# Side-chain changes in a nanobody against thioredoxin-dependent peroxiredoxin

The target was thioredoxin-dependent peroxiredoxin: MPLKEGDKAPDFHSTSVDAGGERPVGLGDYAGKTLVLYFYPKDDTPGCTKEACSFRDMSGEFAAAGAAILGVSPDSAVSHGKFIGKYQLPFPLMADEDHAIATAYGVWKEKSMYGKTYMGVERTTFVIDGKGVIRRIFPKVKVEGHVAEVLKSIAEL

The starting nanobody binder, numbered sequentially along its chain, was: QVQLQESGGGLVQPGGSLRLSCAASGFTFSNYWMYWVRQAPEKGLEWVSTISSRNGNTYYKDSVKGRFTVSRDNAKNTLYLQMNSLKPEDAAQYYCAALGAGGYGYDVYRGQGTQVTVSS

Co-folded model of the target and the binder:
């Protein structure tokens, strides 16, 4: 069943990576905070880099709004560490190598490229409140302008 | 245990200057982006400035650009905000902040803040 605004966010438990290293993370760690959980296909690719850097450049605005940012892709913790270091990302990235979290959020989808089909992450951002309730869903994200749109939506909660 | 302690606030006339300091401990300061945020009466927290962990890249809210300068001394675990040409609208409680510094990738740590008052 597809998730909708008002639903309880699916739980997750995995490894996150930030400038301080690898550590366990779960949805419960965000209790009492607004969480911006954004799913992207792959580290260090043009669209995903632009998206991450846009969140980075606006990270102070999210912090002031009481919102944490967590990025998610099927890449390994090692790949995340390299991506964070290369672009100086001030927020963590969560590993989802078996795509279980993307599947639970309904964003692990069949994709088509020039007649071939494969499974991958549909770029999607969830805004989850401090009680674990999904307040906004941004499906099929077009990166340009997206981060500012997410920030504006948090102000309207 | 992450600790941030702001200082250097006070009363100043419009056009005046202040330098804020933020002493940090309990985490590897040089690894983390540092932020200044402020809260005026009847307002929420407002982002003011950011300095990156590496290379010292700086970012400013438009309304303070050209008047405020953020800097850091990683050897002293200290963040600074030089505030020049202060205006009444800059009056606020100023906080330094770090994201995820306490071993959790989600926490925003702030100190107790330091009060900046601008009046004639």
């Amino acid at each position: 069943m597809p998730l909708k605004e008002g639903d309880k966010a699916p739980d997750f438990h995995s490894t996150s990576v930030d400038a301080g290293g690898e550590r366990p993370v779960g949805l419960g760690d965000y209790a009492g905070k607004t969480l911006v959980l954004y799913f992207y296909p792959k580290d260090d690719t043009p669209g995903c880099t632009k998206e991450a850097c846009s969140f980075r450049d606006m990270s102070g605005e999210f912090a002031a709004a009481g919102a944490a940012i967590l990025g998610v892709s099927p890449d390994s913790a090692v790949s995340h560490g390299k991506f964070i270091g290369k672009y100086q990302l001030p927020f963590p990235l969560m590993a989802d190598e078996d795509h279980a979290i993307a599947t639970a959020y309904g964003v692990w989808k069949e994709k088509s490229m020039y007649g071939k089909t494969y499974m991958g992450v549909e770029r999607t951002t969830f805004v989850i409140d401090g009680k674990g309730v999904i307040r906004r869903i941004f499906p099929k994200v077009k990166v340009e302008g997206h981060v500012a749109e997410v920030l504006k939506s948090i102000a309207e909660l | 245990q992450v600790q941030l302690q702001e200082s250097g606030g006070g009363l100043v006339q419009p056009g005046g200057s202040l330098r804020l300091s933020c002493a940090a401990s309990g985490f590897t300061f040089s690894n983390y982006w540092m932020y200044w945020v402020r809260q005026a009466p009847e307002k929420g927290l407002e982002w003011v400035s950011t300095i990156s962990s590496r290379n010292g890249n700086t970012y400013y809210k438009d309304s303070v650009k050209g008047r405020f300068t953020v800097s850091r001394d990683n050897a002293k675990n200290t963040l600074y905000l030089q505030m020049n040409s202060l205006k009444p609208e800059d009056a606020a409680q100023y906080y330094c902040a770090a994201l995820g510094a306490g071993g959790y990738g989600y926490d925003v740590y702030r100190g107790q803040g330091t009060q900046v008052t601008v009046s004639s």

All structures and binding outcomes came from computational prediction, not from laboratory measurement.

## CDR1 and CDR2 around target Gln88

The first mutant was p.Ser53Pro/p.Asn57Ala, in the binder's CDR2. Ser53 grazed target Gln88, and Asn57 had no stable partner. When introduced into this binder, the pair was predicted to impair binding severely. No reliable pose emerged, perhaps because proline restricted the loop's backbone, and the starting design remained the parent.

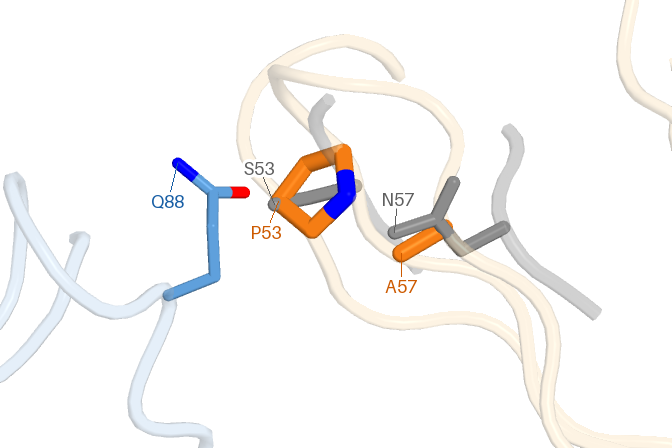
Close-up of p.Ser53Pro/p.Asn57Ala near target Gln88, with old side chains gray, new ones orange and target residues blue. Here and below, any dashes link polar atoms that lie close in one sampled model; a bond that most other predictions lack is treated as absent in the text.

In CDR1, p.Asn31Phe/p.Trp33Val replaced an asparagine that brushed target Ala19 and a tryptophan lying against target Arg56, Gln88 and Pro90. The model said this greatly weakened the interface. The binder could not be placed with confidence; valine was probably too small to cover the same surface, although neither change was tested alone.

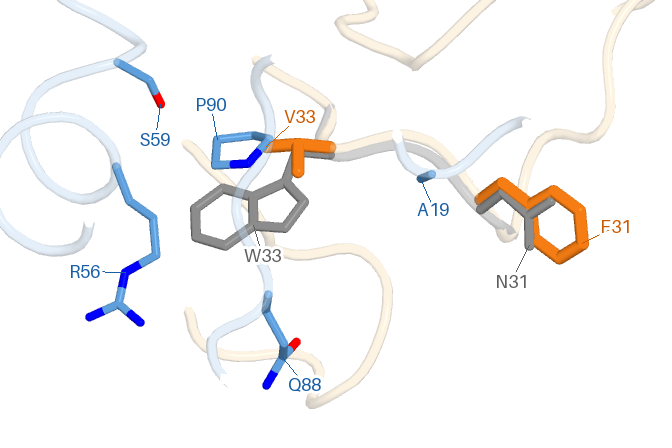
The p.Asn31Phe/p.Trp33Val mutant on the parent's pose, with target Ala19, Arg56, Gln88 and Pro90.

Before p.Arg54Lys/p.Asn55Ser, binder Arg54 hydrogen-bonded to the backbone of target Gly85, and Asn55 skimmed target Gln88. With these changes, the modelled complex seemed about as tightly bound, and the parent was retained. Lys54 only grazed target Gln88 while Ser55 hydrogen-bonded to it, so one bond may have offset the loss of another.

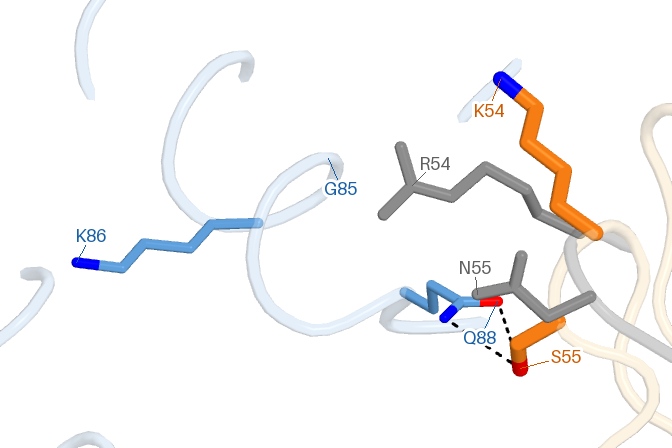
The p.Arg54Lys/p.Asn55Ser changes beside target Gly85, Lys86 and Gln88.

## The tyrosines of CDR2 and CDR3

The p.Tyr59Trp/p.Tyr106His mutant altered Tyr59, in light contact with target Arg56 and Asp57, and Tyr106, which rested on target Asp29 and Tyr30. Under this variant, interaction was predicted to be disfavoured. No dependable pose showed why, though the smaller, more polar histidine may have packed less well.

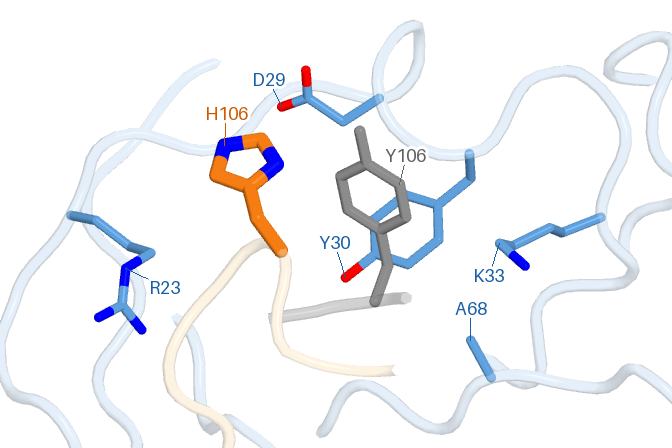
The p.Tyr106His change on the parent's pose, with target Asp29, Tyr30 and Lys33.

The p.Gly105Tyr/p.Tyr106Gln mutant replaced the same Tyr106 and its neighbour Gly105, which skirted target Asp18, Arg23, Tyr30 and Pro92. In this binder, the changes sharply impaired predicted binding. The pose was uncertain; crowding at position 105 or loss of the ring at 106 could have been responsible.

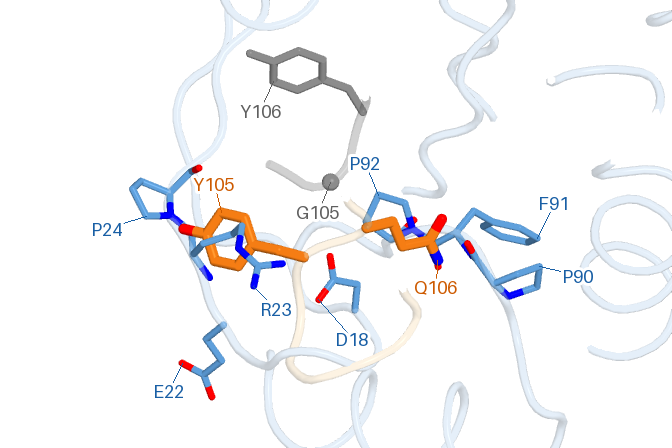
The p.Gly105Tyr/p.Tyr106Gln mutant on the parent's pose, with target Asp18, Arg23 and Pro92.

Next, p.Asn57Ile/p.Tyr104Gly changed the binder's unengaged Asn57 and a tyrosine that just reached target Arg23. According to the model, this strengthened the interface, and the mutant became the parent. Ile57 brushed target Gln88, and Gly104 brushed target Asp18 and Arg23. Such faint contacts did not explain the gain.

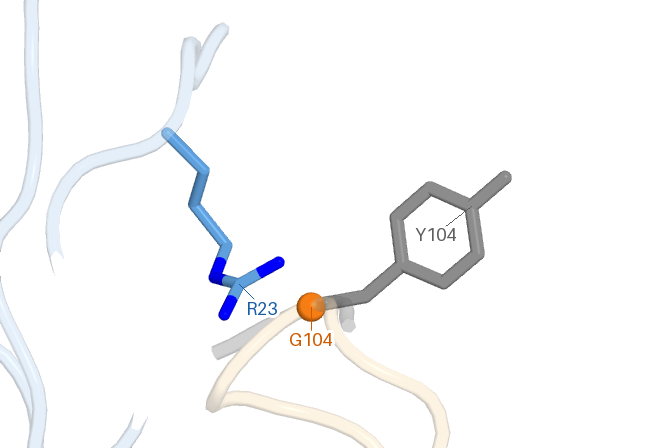
The p.Tyr104Gly change beside target Arg23.

## CDR3 facing target Arg23, Lys33 and Ala63

In p.Leu99Met/p.Ala101Ser, the original leucine lightly touched target Ala63 and Pro90, while the alanine had no consistent contact. With this pair, the computed complex seemed far more loosely bound. Without a trustworthy pose, the cause remained open.

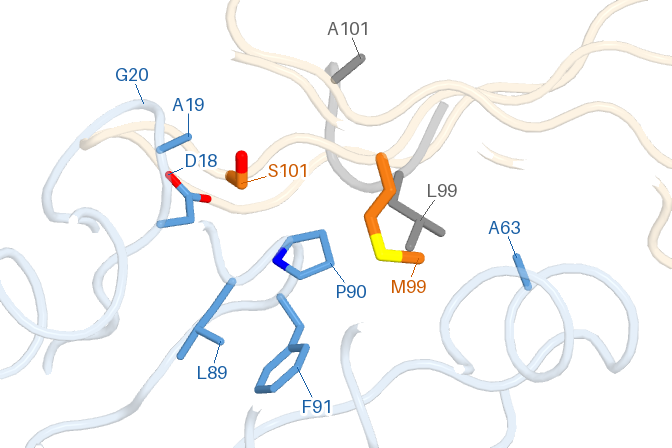
The p.Leu99Met/p.Ala101Ser mutant on the parent's pose, with target Asp18, Ala63 and Pro90.

The p.Ala101Ser/p.Gly102Ser mutant changed two residues that made no lasting contact. Interaction with the target was expected to be disfavoured. Yet Ser101 hydrogen-bonded to target Asp18 and leaned on target Arg23, which binder Ser102 also grazed. The new bond may not have repaid the cost of stripping water from polar groups.

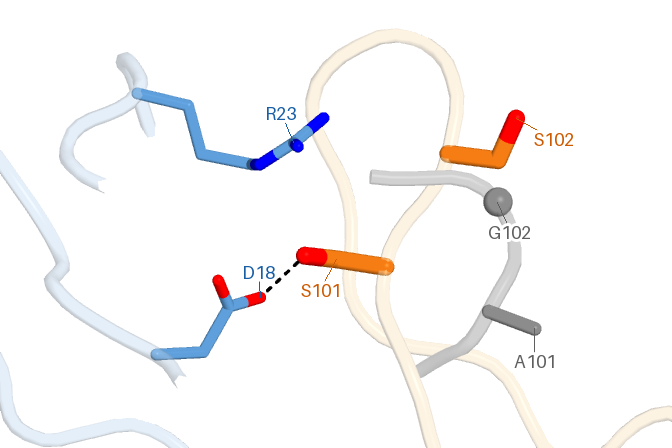
The p.Ala101Ser/p.Gly102Ser changes near target Asp18 and Arg23, with the parent laid onto the new pose.

The p.Asn55Gly/p.Leu99Met mutant replaced Asn55, marginally touching target Gln88, and Leu99, marginally touching target Ala63 and Pro90. Once introduced, the changes improved predicted binding, and both were carried forward. Gly55 had no regular partner, but Met99 settled against target Ser59 and Ala63. Flexible, nonpolar methionine plausibly fitted this helix better, though glycine may have contributed. This also cast suspicion on Ser101 in the earlier methionine mutant.

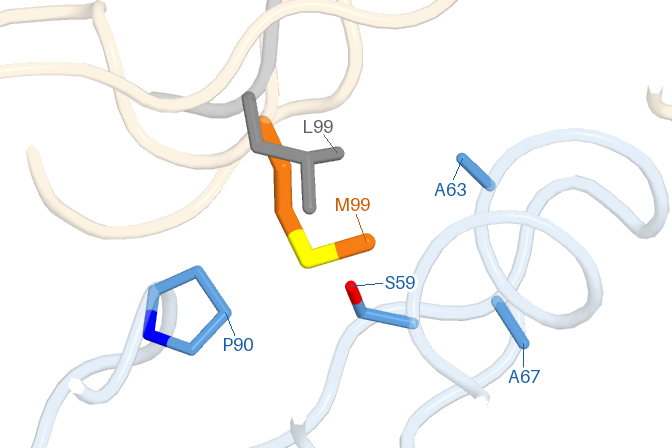
The p.Leu99Met change among target Ser59, Ala63, Ala67 and Pro90.

On this parent, p.Ala101Ser/p.Gly102Ser came up again. Binder Ala101 now grazed target Arg23, and the backbone of binder Gly102 hydrogen-bonded to it. The model said the pair weakened the interface. Ser101 bonded to and packed against that arginine while Ser102 lost contact. Every mutant containing Ser101 had fared worse, suggesting that alanine suited this loop better.

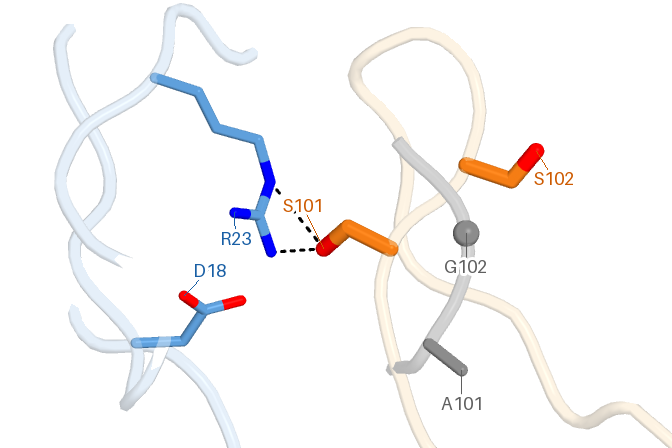
The p.Ala101Ser/p.Gly102Ser changes by target Asp18 and Arg23, with the parent superposed on the new pose.

The p.Gly102Ser/p.Asp107Ser mutant altered that same glycine and Asp107, which formed a salt bridge with target Lys33. The predicted complex seemed about as tightly bound, so the parent stayed. Ser102 lost the backbone bond, and Ser107 still lay against the lysine. New packing may have compensated: binder Tyr35, Ala101 and Tyr106 met target Ala63, Arg23 and Pro92, respectively.

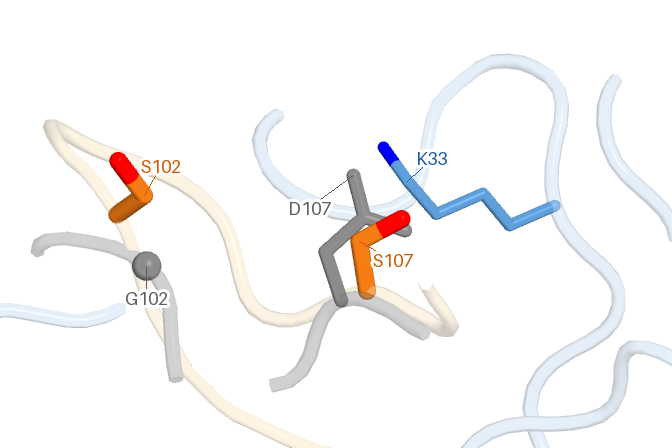
The p.Gly102Ser/p.Asp107Ser changes with target Lys33.

## Aromatic side chains across the CDRs

Before p.Tyr59Asn/p.Tyr106Trp, binder Tyr59 packed against and hydrogen-bonded to target Asp57, and Tyr106 contacted target Asp29, Tyr30, Lys33 and Ala68. Under this variant, interaction was computed to be strongly disfavoured. Asn59 scarcely reached target Asp57. Trp106 made a backbone hydrogen bond to target Lys33 but packed only against target Ala68. Asparagine was probably too short, tryptophan too bulky, or both.

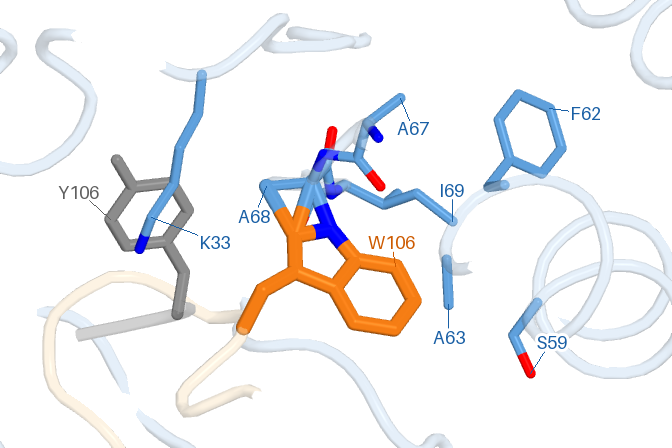
The p.Tyr106Trp change with target Lys33, Phe62 and Ala68.

The p.Trp33Tyr/p.Gly104Arg mutant replaced the tryptophan covering target Arg56, Gln88 and Pro90, and a glycine skimming target Pro24 and Asp29. Introducing the pair greatly impaired modelled binding. No convincing pose was found. As with valine, a smaller residue at position 33 may have lost packing, though arginine could also have disturbed CDR3.

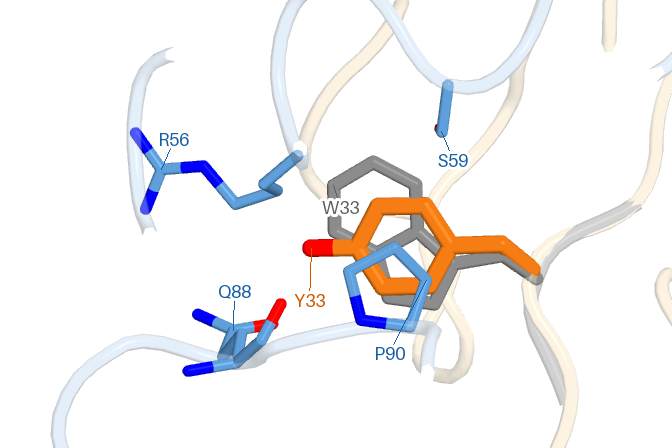
The p.Trp33Tyr change on the parent's pose, with target Arg56, Gln88 and Pro90.

In p.Tyr32Ile/p.Tyr35Gln, the outgoing Tyr32 brushed target Asp18, Gly20 and Arg23, while Tyr35 lay on target Ser59 and Gly60 and hydrogen-bonded to the serine. The model reported a much weaker interface. Placement was unreliable, possibly because glutamine could offer a hydrogen bond but no flat ring to cover the helix.

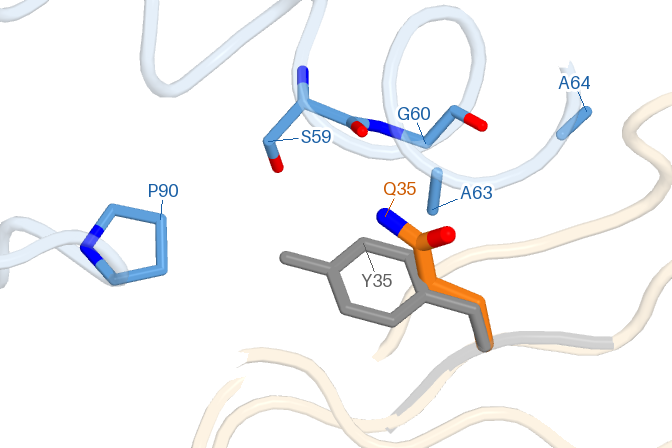
The p.Tyr35Gln change on the parent's pose, with target Ser59, Gly60 and Ala63.

## CDR2 and the rim of the interface

Both residues replaced in p.Ser52Leu/p.Ile57Leu lightly touched target Gln88. With the leucines, the predicted complex seemed much more loosely bound. No clear pose resulted; leucine may have been too large for the serine's place.

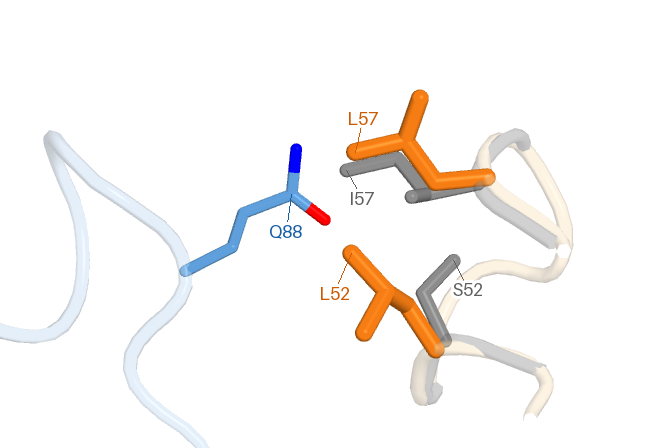
The p.Ser52Leu/p.Ile57Leu mutant on the parent's pose, near target Gln88.

The p.Ile57Phe/p.Tyr59His mutant changed Ile57, grazing target Gln88, and Tyr59, bonded to target Asp57. Interaction was predicted to be heavily disfavoured. Phe57 packed against target Arg56 and binder Tyr106 gained target Phe91, but His59 met target Asp57 without a hydrogen bond. Losing that bond may have outweighed the added packing, consistent with the other mutants lacking Tyr59.

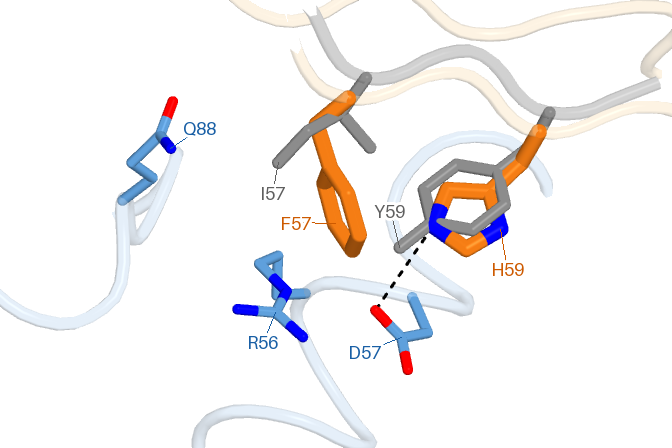
The p.Ile57Phe/p.Tyr59His changes beside target Arg56, Asp57 and Gln88.

The p.Arg54Gly/p.Asp107Ser mutant removed binder Arg54, by now without a stable partner, and Asp107, salt-bridged to target Lys33. When introduced, the pair improved predicted binding and was kept. Neither new residue consistently touched the target, so contacts did not account for the gain.

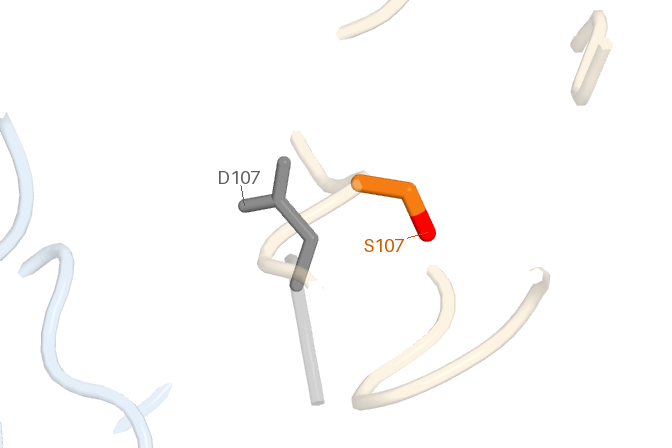
The p.Asp107Ser change, with the parent laid onto the new pose.

## The interface as a whole

The best design carried p.Arg54Gly/p.Asn55Gly/p.Asn57Ile/p.Leu99Met/p.Tyr104Gly/p.Asp107Ser. Its interface was confidently modelled, and its predicted binding was far better than the starting design's.

Its sequence was: QVQLQESGGGLVQPGGSLRLSCAASGFTFSNYWMYWVRQAPEKGLEWVSTISSGGGITYYKDSVKGRFTVSRDNAKNTLYLQMNSLKPEDAAQYYCAAMGAGGGGYSVYRGQGTQVTVSS

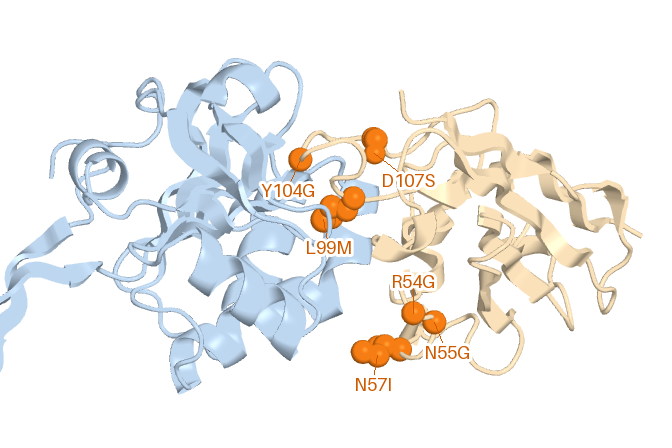
The final complex, with the target pale blue, the binder pale orange and side chains that differ from the start as orange spheres.

The predictions favoured aromatic and nonpolar cover for the target's helical stretch from Arg56 to Ala64. That meant a broad tryptophan at binder position 33, over target Arg56, Gln88 and Pro90, and tyrosines at 35 and 59, packing against and hydrogen-bonding to target Ser59 and Asp57, respectively. Flexible Met99 fitted against target Ser59, Phe62 and Ala63. Binder Trp47 covered target Gly60 and Glu61, and binder Val37, Leu45 and Val108 met the helix's alanines, though these four were never varied. Binder position 106 appeared to prefer tyrosine, resting on target Lys33.

At the binder's rim, the predictions accepted glycine at 54, 55 and 104, isoleucine at 57 and serine at 107, with no need for the salt bridge. They disfavoured mutants that replaced Trp33, Tyr35, Tyr59 or Tyr106, added bulk at 52 or 105, or introduced Pro53 or Ser101. Because the changes came in pairs, each single-position preference remained an inference.